A surface that mixes exposed aromatic rings with charges of both signs poses a double problem: a binder must cover the nonpolar groups without stranding the polar ones away from water. Here that surface belongs to an SH3 domain-containing protein from Actinomycetes, and the binder is an antibody Fv. All structures and outcomes below are computed by a predictive model, and no binding has been measured.

Target sequence: MRALAAKLTLATVSVALLGGPAHAQVGRDAAGVPGRFVADTEIVAAPGGAVVGMGRNGQRVTINCQAADRNWWHLNAPEAAGWVWQPGQVLREYGTPEPRIC

Starting design: VH: EVQLVQSGAEVKKPGESLKISCKGSGYTPRDLGVGWVRQMPGKGLEWMGIIDVSNGNTRYSPSFQGQVTISADKSITTAYLQWSSLKASDTAMYYCARFALLGYGTAPDLWGQGTLVTVSS VL: DIVMTQTPLSSPVTLGQPASISCRSSQSFDDPLYLLLISWLQQRPGQPPRLLIYELSKRYSGVPDRFSGSGAGTDFTLKISRVEAEDVGVYYCMQGLKGTITFGGGTKVEIK

Backbone model:
């Protein structure tokens, strides 16, 4: 499940479950970091894996989390969700926190 | 305590192969993005490329694509820079550096001591 | 590739006086996010480089407050407010936009 960029202002309610079969989702703290491609960038299924889409320079994304080395970010982009090699290719919007480690 | 330690100086002849190393200590392979930087005698710095030691994925500077091979062995937290056939123009100091996320971008916050490579007949 | 051009090539400075190093990019950094990819390095004689400034103007850990970075568009500046003997060395600007890194040609700071 992908978190939206918006933050909740009310007290946190922990609810677990994502889309798919018809079960009510239990709420949980969701954190996505807004960002933007600054270069045309391959989106891959896993770090080092098959290409599943392209990020285009200027496109906005939601960054879900990052690998421990902080160079691979998992994100949602218009063409696909997946992993990107972030250095010089994706930037967080100014004033946003570092993505959490997956 | 956290260090990048490079292999020792090399003296080679044109046409010989070479593989130099950059070993990280004090952290795991999953935390190690290693870049290579060339400095020719009396000249400035040139970025050659970078590798994610954990999975071997690389990015090369366009100037060095096809000229060198960057690789890694994550079991010993080591990155490598390799030439199949050295030229005299490869004579330089070679640095490795960790490229860490600092704020919104990645920057080289830890540097190896350098490996001097001399290629002459 | 984005070319980074530094001036001056050499900056002899009297101890305790300021130094100013300029870096000009071949491409404008008009978007505020792009400025976050501007860094400065110092290389003392006989040593590897070290990081001084990242994100245009932020001092890296252990860097004295006499170092400051600034800039916009194509023009970036590193200032040393009062040069000390330990500041002798070569200074490089660096940019990381579009997944490649390029360095300026370097500016040598020396005590006269």
């Amino acid at each position: 499940m992908r978190a939206l960029a918006a933050k909740l202002t009310l007290a946190t309610v922990s609810v677990a479950l994502l889309g798919g079969p018809a079960h009510a989702q239990v709420g949980r703290d969701a954190a996505g970091v807004p960002g933007r491609f600054v270069a045309d960038t391959e989106i891959v299924a896993a770090p080092g894996g098959a290409v599943v889409g392209m990020g285009r320079n200027g496109q906005r994304v939601t960054i879900n989390c990052q690998a421990a080395d902080r160079n691979w970010w998992h994100l949602n982009a218009p063409e696909a969700a997946g992993w990107v090699w972030q250095p010089g290719q994706v930037l967080r919007e100014y004033g946003t926190p570092e993505p959490r480690i997956c | 305590e956290v260090q990048l330690v490079q292999s020792g100086a090399e003296v080679k002849k044109p046409g010989e192969s070479l593989k130099i190393s950059c070993k990280g200590s004090g952290y795991t392979p999953r935390d190690l993005g290693v870049g290579w930087v060339r400095q020719m005698p009396g000249k400035g710095l040139e970025w050659m490329g970078i590798i994610d030691v954990s999975n071997g994925n690389t990015r090369y500077s366009p100037s060095f694509q096809g000229q060198v091979t960057i690789s890694a062995d994550k079991s010993i937290t080591t990155a490598y820079l390799q030439w199949s056939s050295l030229k005299a123009s490869d004579t330089a100091m070679y640095y490795c550096a960790r490229f860490a996320l600092l704020g919104y971008g990645t920057a080289p916050d830890l540097w190896g001591q350098g490996t001097l490579v001399t290629v002459s007949s | 590739d984005i070319v980074m051009t530094q001036t001056p090539l050499s900056s002899p400075v009297t101890l305790g006086q300021p130094a100013s190093i300029s870096c000009r990019s071949s491409q404008s950094f008009d978007d505020p996010l792009y400025l976050l990819l501007i860094s400065w390095l110092q290389q003392r004689p006989g040593q590897p480089p070290r990081l001084l400034i990242y994100e245009l103007s932020k001092r890296y850990s252990g860097v004295p407050d006499r170092f400051s970075g600034s800039g916009a568009g194509t023009d970036f500046t590193l200032k040393i407010s009062r040069v000390e003997a330990e500041d002798v060395g070569v200074y490089y600007c660096m940019q990381g936009l579009k997944g490649t890194i390029t360095f300026g040609g370097g500016t040598k700071v020396e005590i006269k």

Numbering is sequential along each chain and follows no antibody scheme. Binder residues are marked heavy or light; all others are the target's. At the outset, heavy CDR-H2 covers Trp72 and Trp85, heavy CDR-H3 reaches Arg70, Arg92 and Tyr94, and the light chain meets Arg36, Val38, Ala39, Gly88 and Leu91. Each step is made from, and compared with, the working design, meaning the best variant so far.

In a word, the prediction for heavy p.Arg59Met is worse. The arginine lies against target Trp85, whereas the methionine variant cannot be placed reliably on the target. A flat, cationic guanidinium group may suit the indole ring better than a thioether does. Arginine stays.

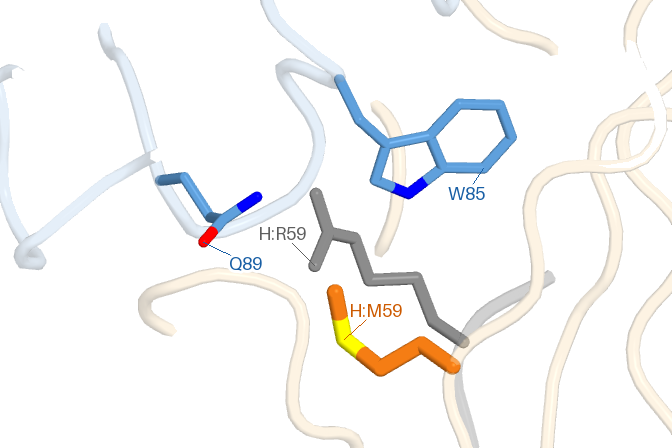
Heavy p.Arg59Met is overlaid on the earlier pose near target Trp85 and Gln89, with the old side chain gray, the new one orange and target residues blue. These views use one predicted model apiece and draw its polar contacts as dashes; a bond that most other predictions lack is treated as absent in the text.

Taken on its own, heavy p.Arg30Phe appears to disfavor predicted binding. The arginine only grazes target Ala68 and Asp69, yet with phenylalanine no dependable complex emerges. Such faint contacts explain little, although longer-range attraction to Asp69 may contribute.

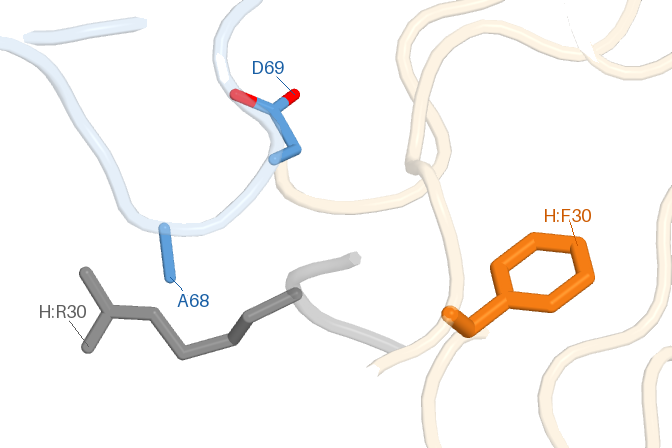
Heavy p.Arg30Phe is overlaid on the earlier pose beside target Ala68 and Asp69.

For heavy p.Arg30Phe with light p.Leu37Ala, the computed verdict is a loss. The binding mode is again uncertain. Alanine is probably too short to reproduce the leucine's packing against target Leu91, but the heavy substitution is unfavorable alone, so the light one cannot be assigned a cost.

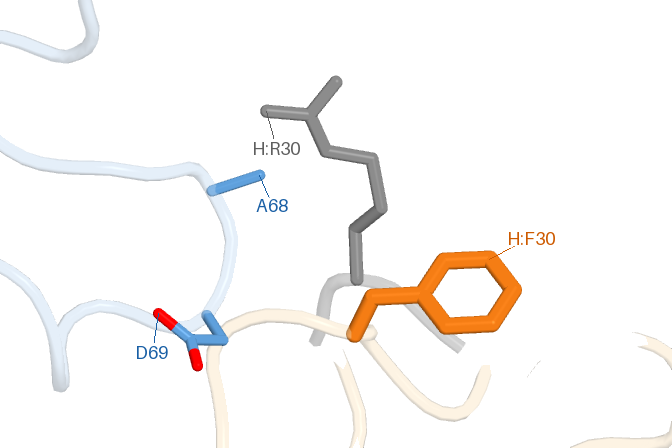
Heavy p.Arg30Phe from the paired variant is overlaid on the earlier pose near target Ala68 and Asp69.

The heavy p.Gly103Glu variant looks, as modelled, like a worse binder than the working design. The glycine backbone hydrogen-bonds to target Arg92, and the variant has no trustworthy placement. Although glutamate could in principle pair with arginine, this turn of CDR-H3 may not accommodate a long, charged side chain.

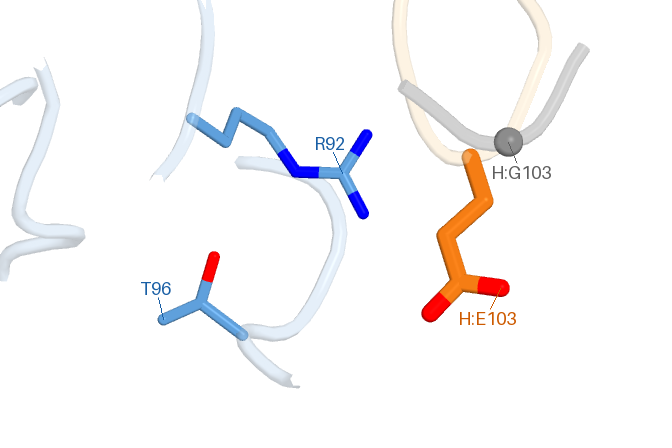
Heavy p.Gly103Glu is overlaid on the earlier pose near target Arg92 and Thr96.

Introduced together, heavy p.Leu101Ser and light p.Leu33Trp produce a predicted loss in binding. Heavy Leu101 rests against Arg70 and Glu98, and light Leu33 against Arg36 and Leu91; their replacements cannot be located with confidence. Either lost nonpolar surface or added bulk could be responsible. The starting design remains the working design.

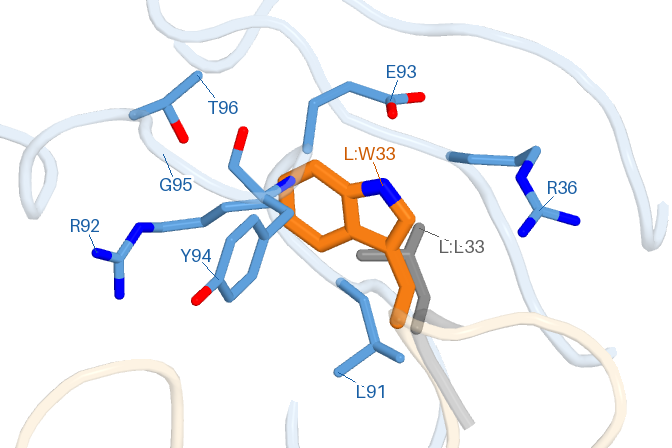
Light p.Leu33Trp is overlaid on the earlier pose near target Arg36 and the stretch from Leu91 to Thr96.

Summed up briefly, the prediction for heavy p.Gly33Ser with heavy p.Asp52Val is far better. Serine hydrogen-bonds to target Asn71, which glycine scarcely reaches. The aspartate donates nothing to offset its charge, which lies close to that of target Asp69, though it does hydrogen-bond to Trp72. Valine gives up that bond, keeps contact with Trp85 and fits against Asp69 and Asn71. Relief of repulsion and the new hydrogen bond are both plausible causes, and this step cannot separate them. Both substitutions enter the working design.

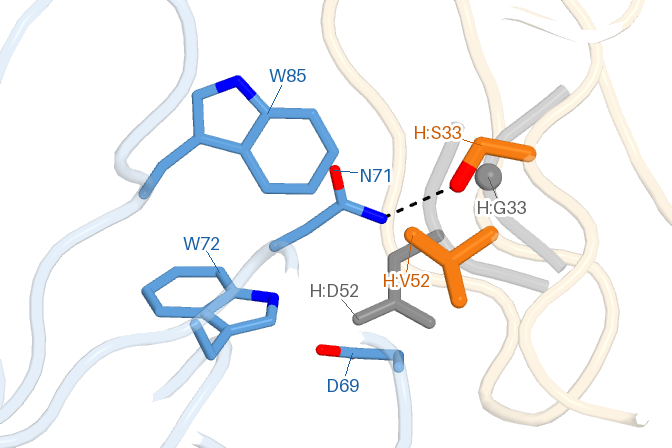
Heavy p.Asp52Val and p.Gly33Ser are shown with target Asp69, Asn71, Trp72 and Trp85.

By itself, heavy p.Asp31Ser appears to favor binding in the model. The aspartate presses against target Asp69, while serine merely brushes Ala68, and heavy Asn57 gains a hydrogen bond to Trp72. In this setting, the carboxylate seems to pay for an acidic neighbor without a compensating partner. Serine is carried forward.

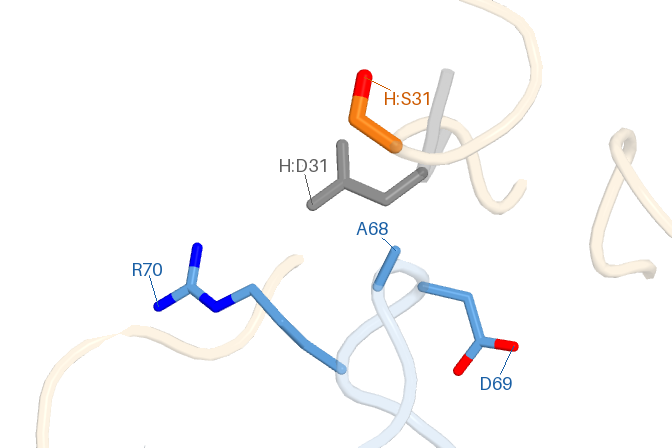
Heavy p.Asp31Ser is shown with target Ala68, Asp69 and Arg70.

For light p.Gly99Arg, the predicted verdict is a large loss. The glycine, initially backbone-bonded to target Gly88, now just skims Pro87, Gly88 and Gln89. Arginine lies along Gln89 and hydrogen-bonds to it, but the bond from heavy Asn57 to Trp72 disappears. The new contacts may come at the price of a loop shape or close approach that glycine permits.

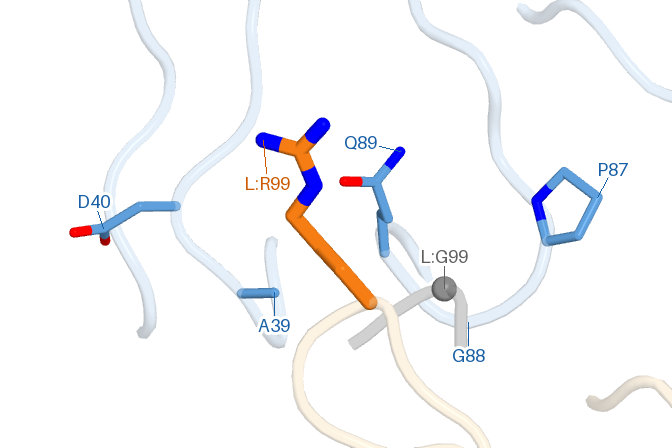
Light p.Gly99Arg is shown with target Ala39, Asp40, Pro87, Gly88 and Gln89.

The light p.Leu36Ile variant looks like a weaker predicted binder than the working design. A marginal contact with target Tyr94 gives way to packing against Leu91, and light Leu37 reaches Gly88. However, light Leu33 leaves Arg36, and heavy Asn57 loses its bond to Trp72. Branching nearer the backbone may disturb the fit of neighboring residues.

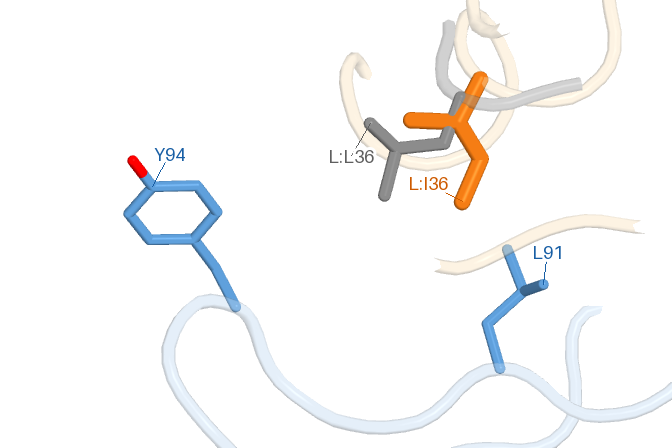
Light p.Leu36Ile is shown with target Leu91 and Tyr94.

Introduced into the working design, heavy p.Val52Asn and p.Leu101Asn produce a large loss in computed binding. Heavy Asn52 retains only Trp85, and heavy Asn101 exchanges Arg70 and Glu98 for Gln86. The binder shifts: heavy Ser33 bonds to Trp85 instead of Asn71, and heavy Asn57 leaves Trp72. New hydrogen bonds from heavy Arg59 to the Pro87 backbone and heavy Tyr104 to Arg92 apparently fail to replace the nonpolar fit, though neither substitution can be blamed individually.

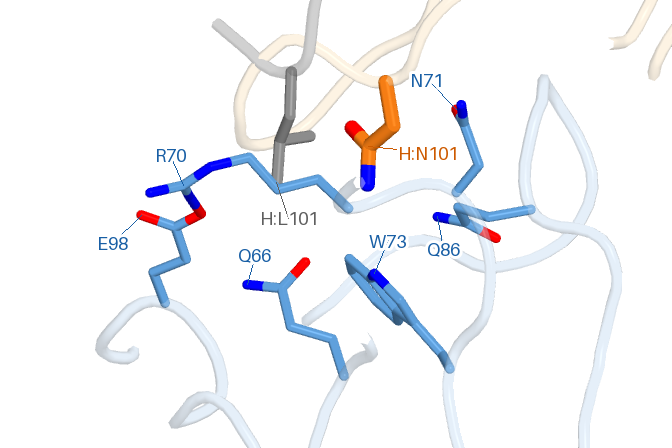
Heavy p.Leu101Asn is shown with target residues including Arg70, Gln86 and Glu98.

In short, heavy p.Tyr104Trp with light p.Gly99Val is predicted to be far worse. The tyrosine nestles against target Arg92 and Tyr94 and hydrogen-bonds to the Gly95 backbone, while the glycine lies lightly by Gly88. The variant yields no credible arrangement. Losing the phenol or crowding the glycine site could each account for this.

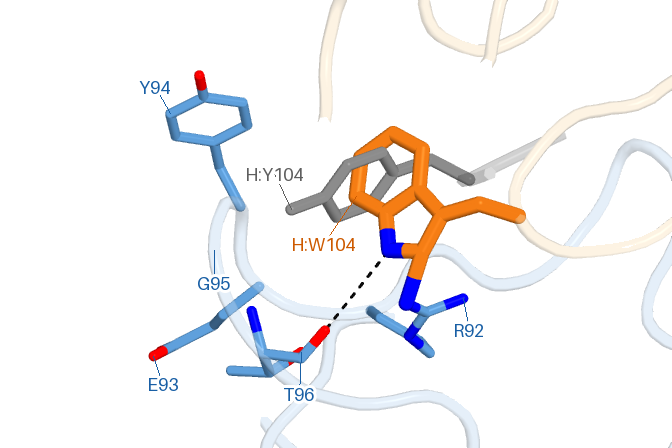
Heavy p.Tyr104Trp is shown with the target stretch from Arg92 to Thr96.

Taken alone, heavy p.Leu101Val appears to disfavor modelled binding. Valine keeps the contact with target Arg70 but not Glu98, and light Leu33 parts from Arg36. The shorter, beta-branched side chain probably fills the site less well, and leucine stays.

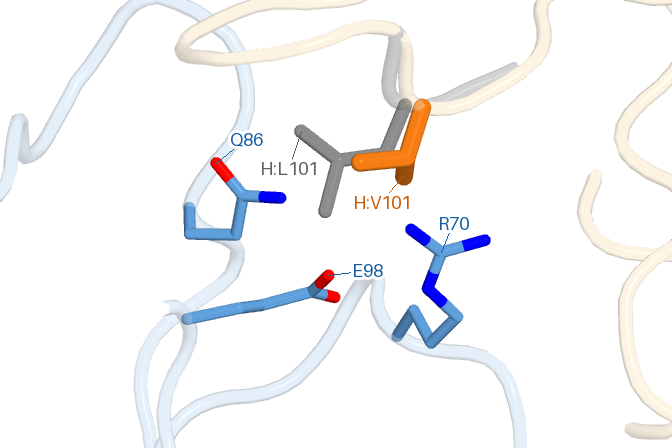
Heavy p.Leu101Val is shown near target Arg70, Gln86 and Glu98, with the old binder overlaid on the new pose.

For light p.Tyr34Val, the computed verdict is a gain. Valine preserves packing against target Val38 while surrendering the tyrosine's hydrogen bond to target Asn57. Light Leu33 and light Leu36 now meet Tyr94, and heavy Ser31 meets Asp69, although heavy Leu101 loses Glu98 and heavy Thr106 loses Pro87. The smaller residue may let CDR-L1 settle more snugly. It joins the working design.

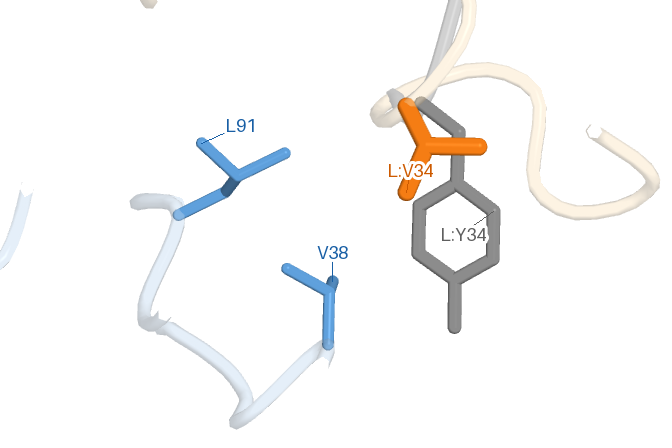
Light p.Tyr34Val is shown near target Val38 and Leu91, with the old binder overlaid on the new pose.

The variant carrying heavy p.Leu101Arg and p.Gly103Ser looks, by prediction, like neither a better nor a worse binder. Where leucine contacts just Arg70, arginine forms a salt bridge with Glu98, lies against Trp73, and hydrogen-bonds to Gln66 and the Arg70 backbone. Serine makes a backbone hydrogen bond to Arg92, which the glycine only grazes at this stage. Desolvation and the nearby positive charge of Arg70 may cancel these additions. Neither substitution is kept.

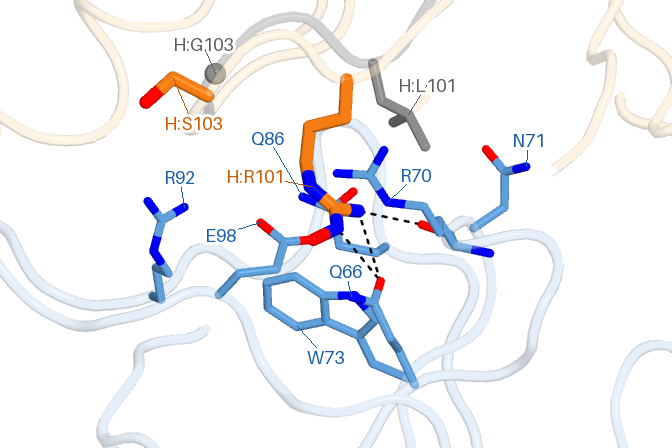
Heavy p.Leu101Arg and p.Gly103Ser are shown with target residues including Gln66, Arg70, Trp73, Arg92 and Glu98.

Placed in the working design, heavy p.Ser31Asn and p.Ser33Ile produce a predicted loss in binding. At heavy position 31, packing against Asp69 fades to glancing contact with that loop. Isoleucine has no hydroxyl to sustain the bond to Asn71, and heavy Asn57 no longer rests on Trp72. The loop may prefer small polar partners, but the two effects are not separated.

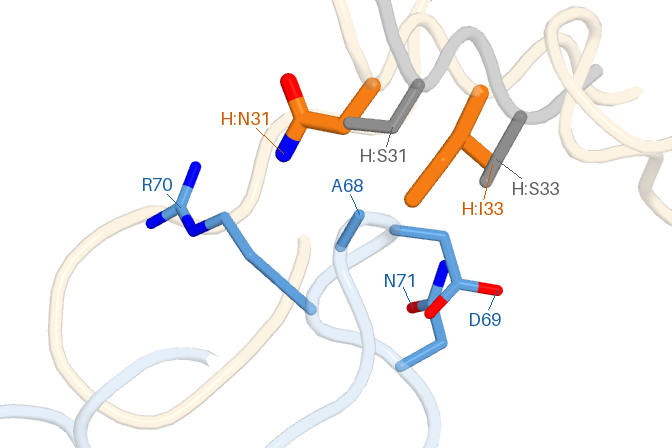
Heavy p.Ser31Asn and p.Ser33Ile are shown with target Ala68, Asp69, Arg70 and Asn71.

In a word, the prediction for heavy p.Ser31Asp with heavy p.Asn55Phe is better. Aspartate still touches Asp69 but now forms a salt bridge with Arg70. Phenylalanine trades a hydrogen bond to Asp69 for packing across Pro47, Asp69 and Trp72. Heavy Asn57 loses its bond to Trp72 while gaining contact with Trp85, and heavy Thr106 regains Pro87. Since removing this same aspartate helps earlier, either its new partner changes its value or the phenylalanine outweighs its cost. Both are carried forward.

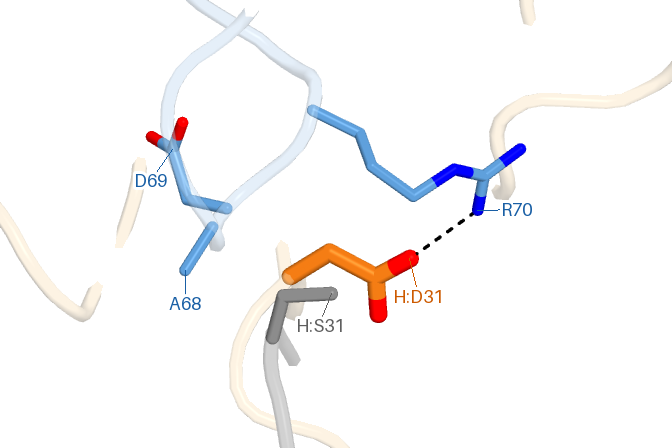
Heavy p.Ser31Asp is shown with target Ala68, Asp69 and Arg70.

Taken together, heavy p.Pro29Ile and light p.Val34Tyr appear to disfavor predicted binding strongly. Neither residue at heavy position 29 makes lasting target contact, and tyrosine touches Val38 as valine does. Heavy Arg59 gains a hydrogen bond to Gln89, while heavy Asn57 leaves Trp85. These changes hardly explain so large an effect. Its direction agrees with the earlier preference for valine, and removing proline may also loosen CDR-H1.

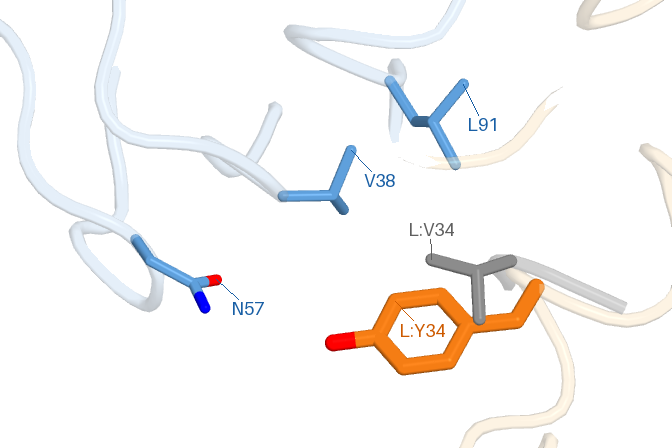
Light p.Val34Tyr is shown with target Val38, Asn57 and Leu91.

The best design of the series differs from the start by heavy p.Gly33Ser, p.Asp52Val and p.Asn55Phe and light p.Tyr34Val, with heavy Asp31 restored. It ranks far above the start, and its interface is predicted with confidence.

Final design: VH: EVQLVQSGAEVKKPGESLKISCKGSGYTPRDLSVGWVRQMPGKGLEWMGIIVVSFGNTRYSPSFQGQVTISADKSITTAYLQWSSLKASDTAMYYCARFALLGYGTAPDLWGQGTLVTVSS VL: DIVMTQTPLSSPVTLGQPASISCRSSQSFDDPLVLLLISWLQQRPGQPPRLLIYELSKRYSGVPDRFSGSGAGTDFTLKISRVEAEDVGVYYCMQGLKGTITFGGGTKVEIK

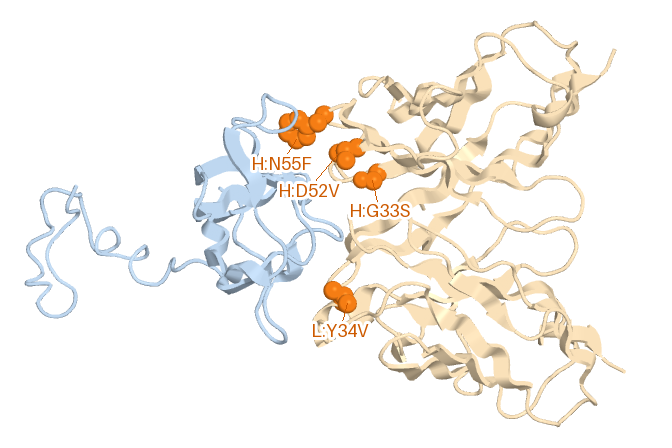
The final complex shows the target in pale blue, the binder in pale orange, and side chains that differ from the start as orange spheres.

Against this target, the predictions favor a largely nonpolar cover for Trp72 and Trp85: aliphatic residues at heavy 50 and 52 and an aromatic ring at heavy 55, supported by heavy Asn57 and heavy Arg59. Beside it, they favor a small hydroxyl at heavy 33 for Asn71 and leucine at heavy 101 against Arg70. The preferences at heavy 33, 52 and 55 rest on paired substitutions. Heavy Gly103 and heavy Tyr104 hold the segment from Arg92 to Gly95, and heavy Thr106 covers Pro87.

On the light chain, the favored pattern is an acid at light 31 for Arg36, leucines at light 33, 36 and 37 around Leu91 and Tyr94, and compact light Val34 with light Leu97 on Val38. The backbone of light Lys98 bonds to Gly88. The predictions argue against a carboxylate near Asp69 without a positive partner, bulk at light 99, glutamate at heavy 103 and phenylalanine at heavy 30. They also give little reason to add hydrogen bonds at the expense of the surrounding fit.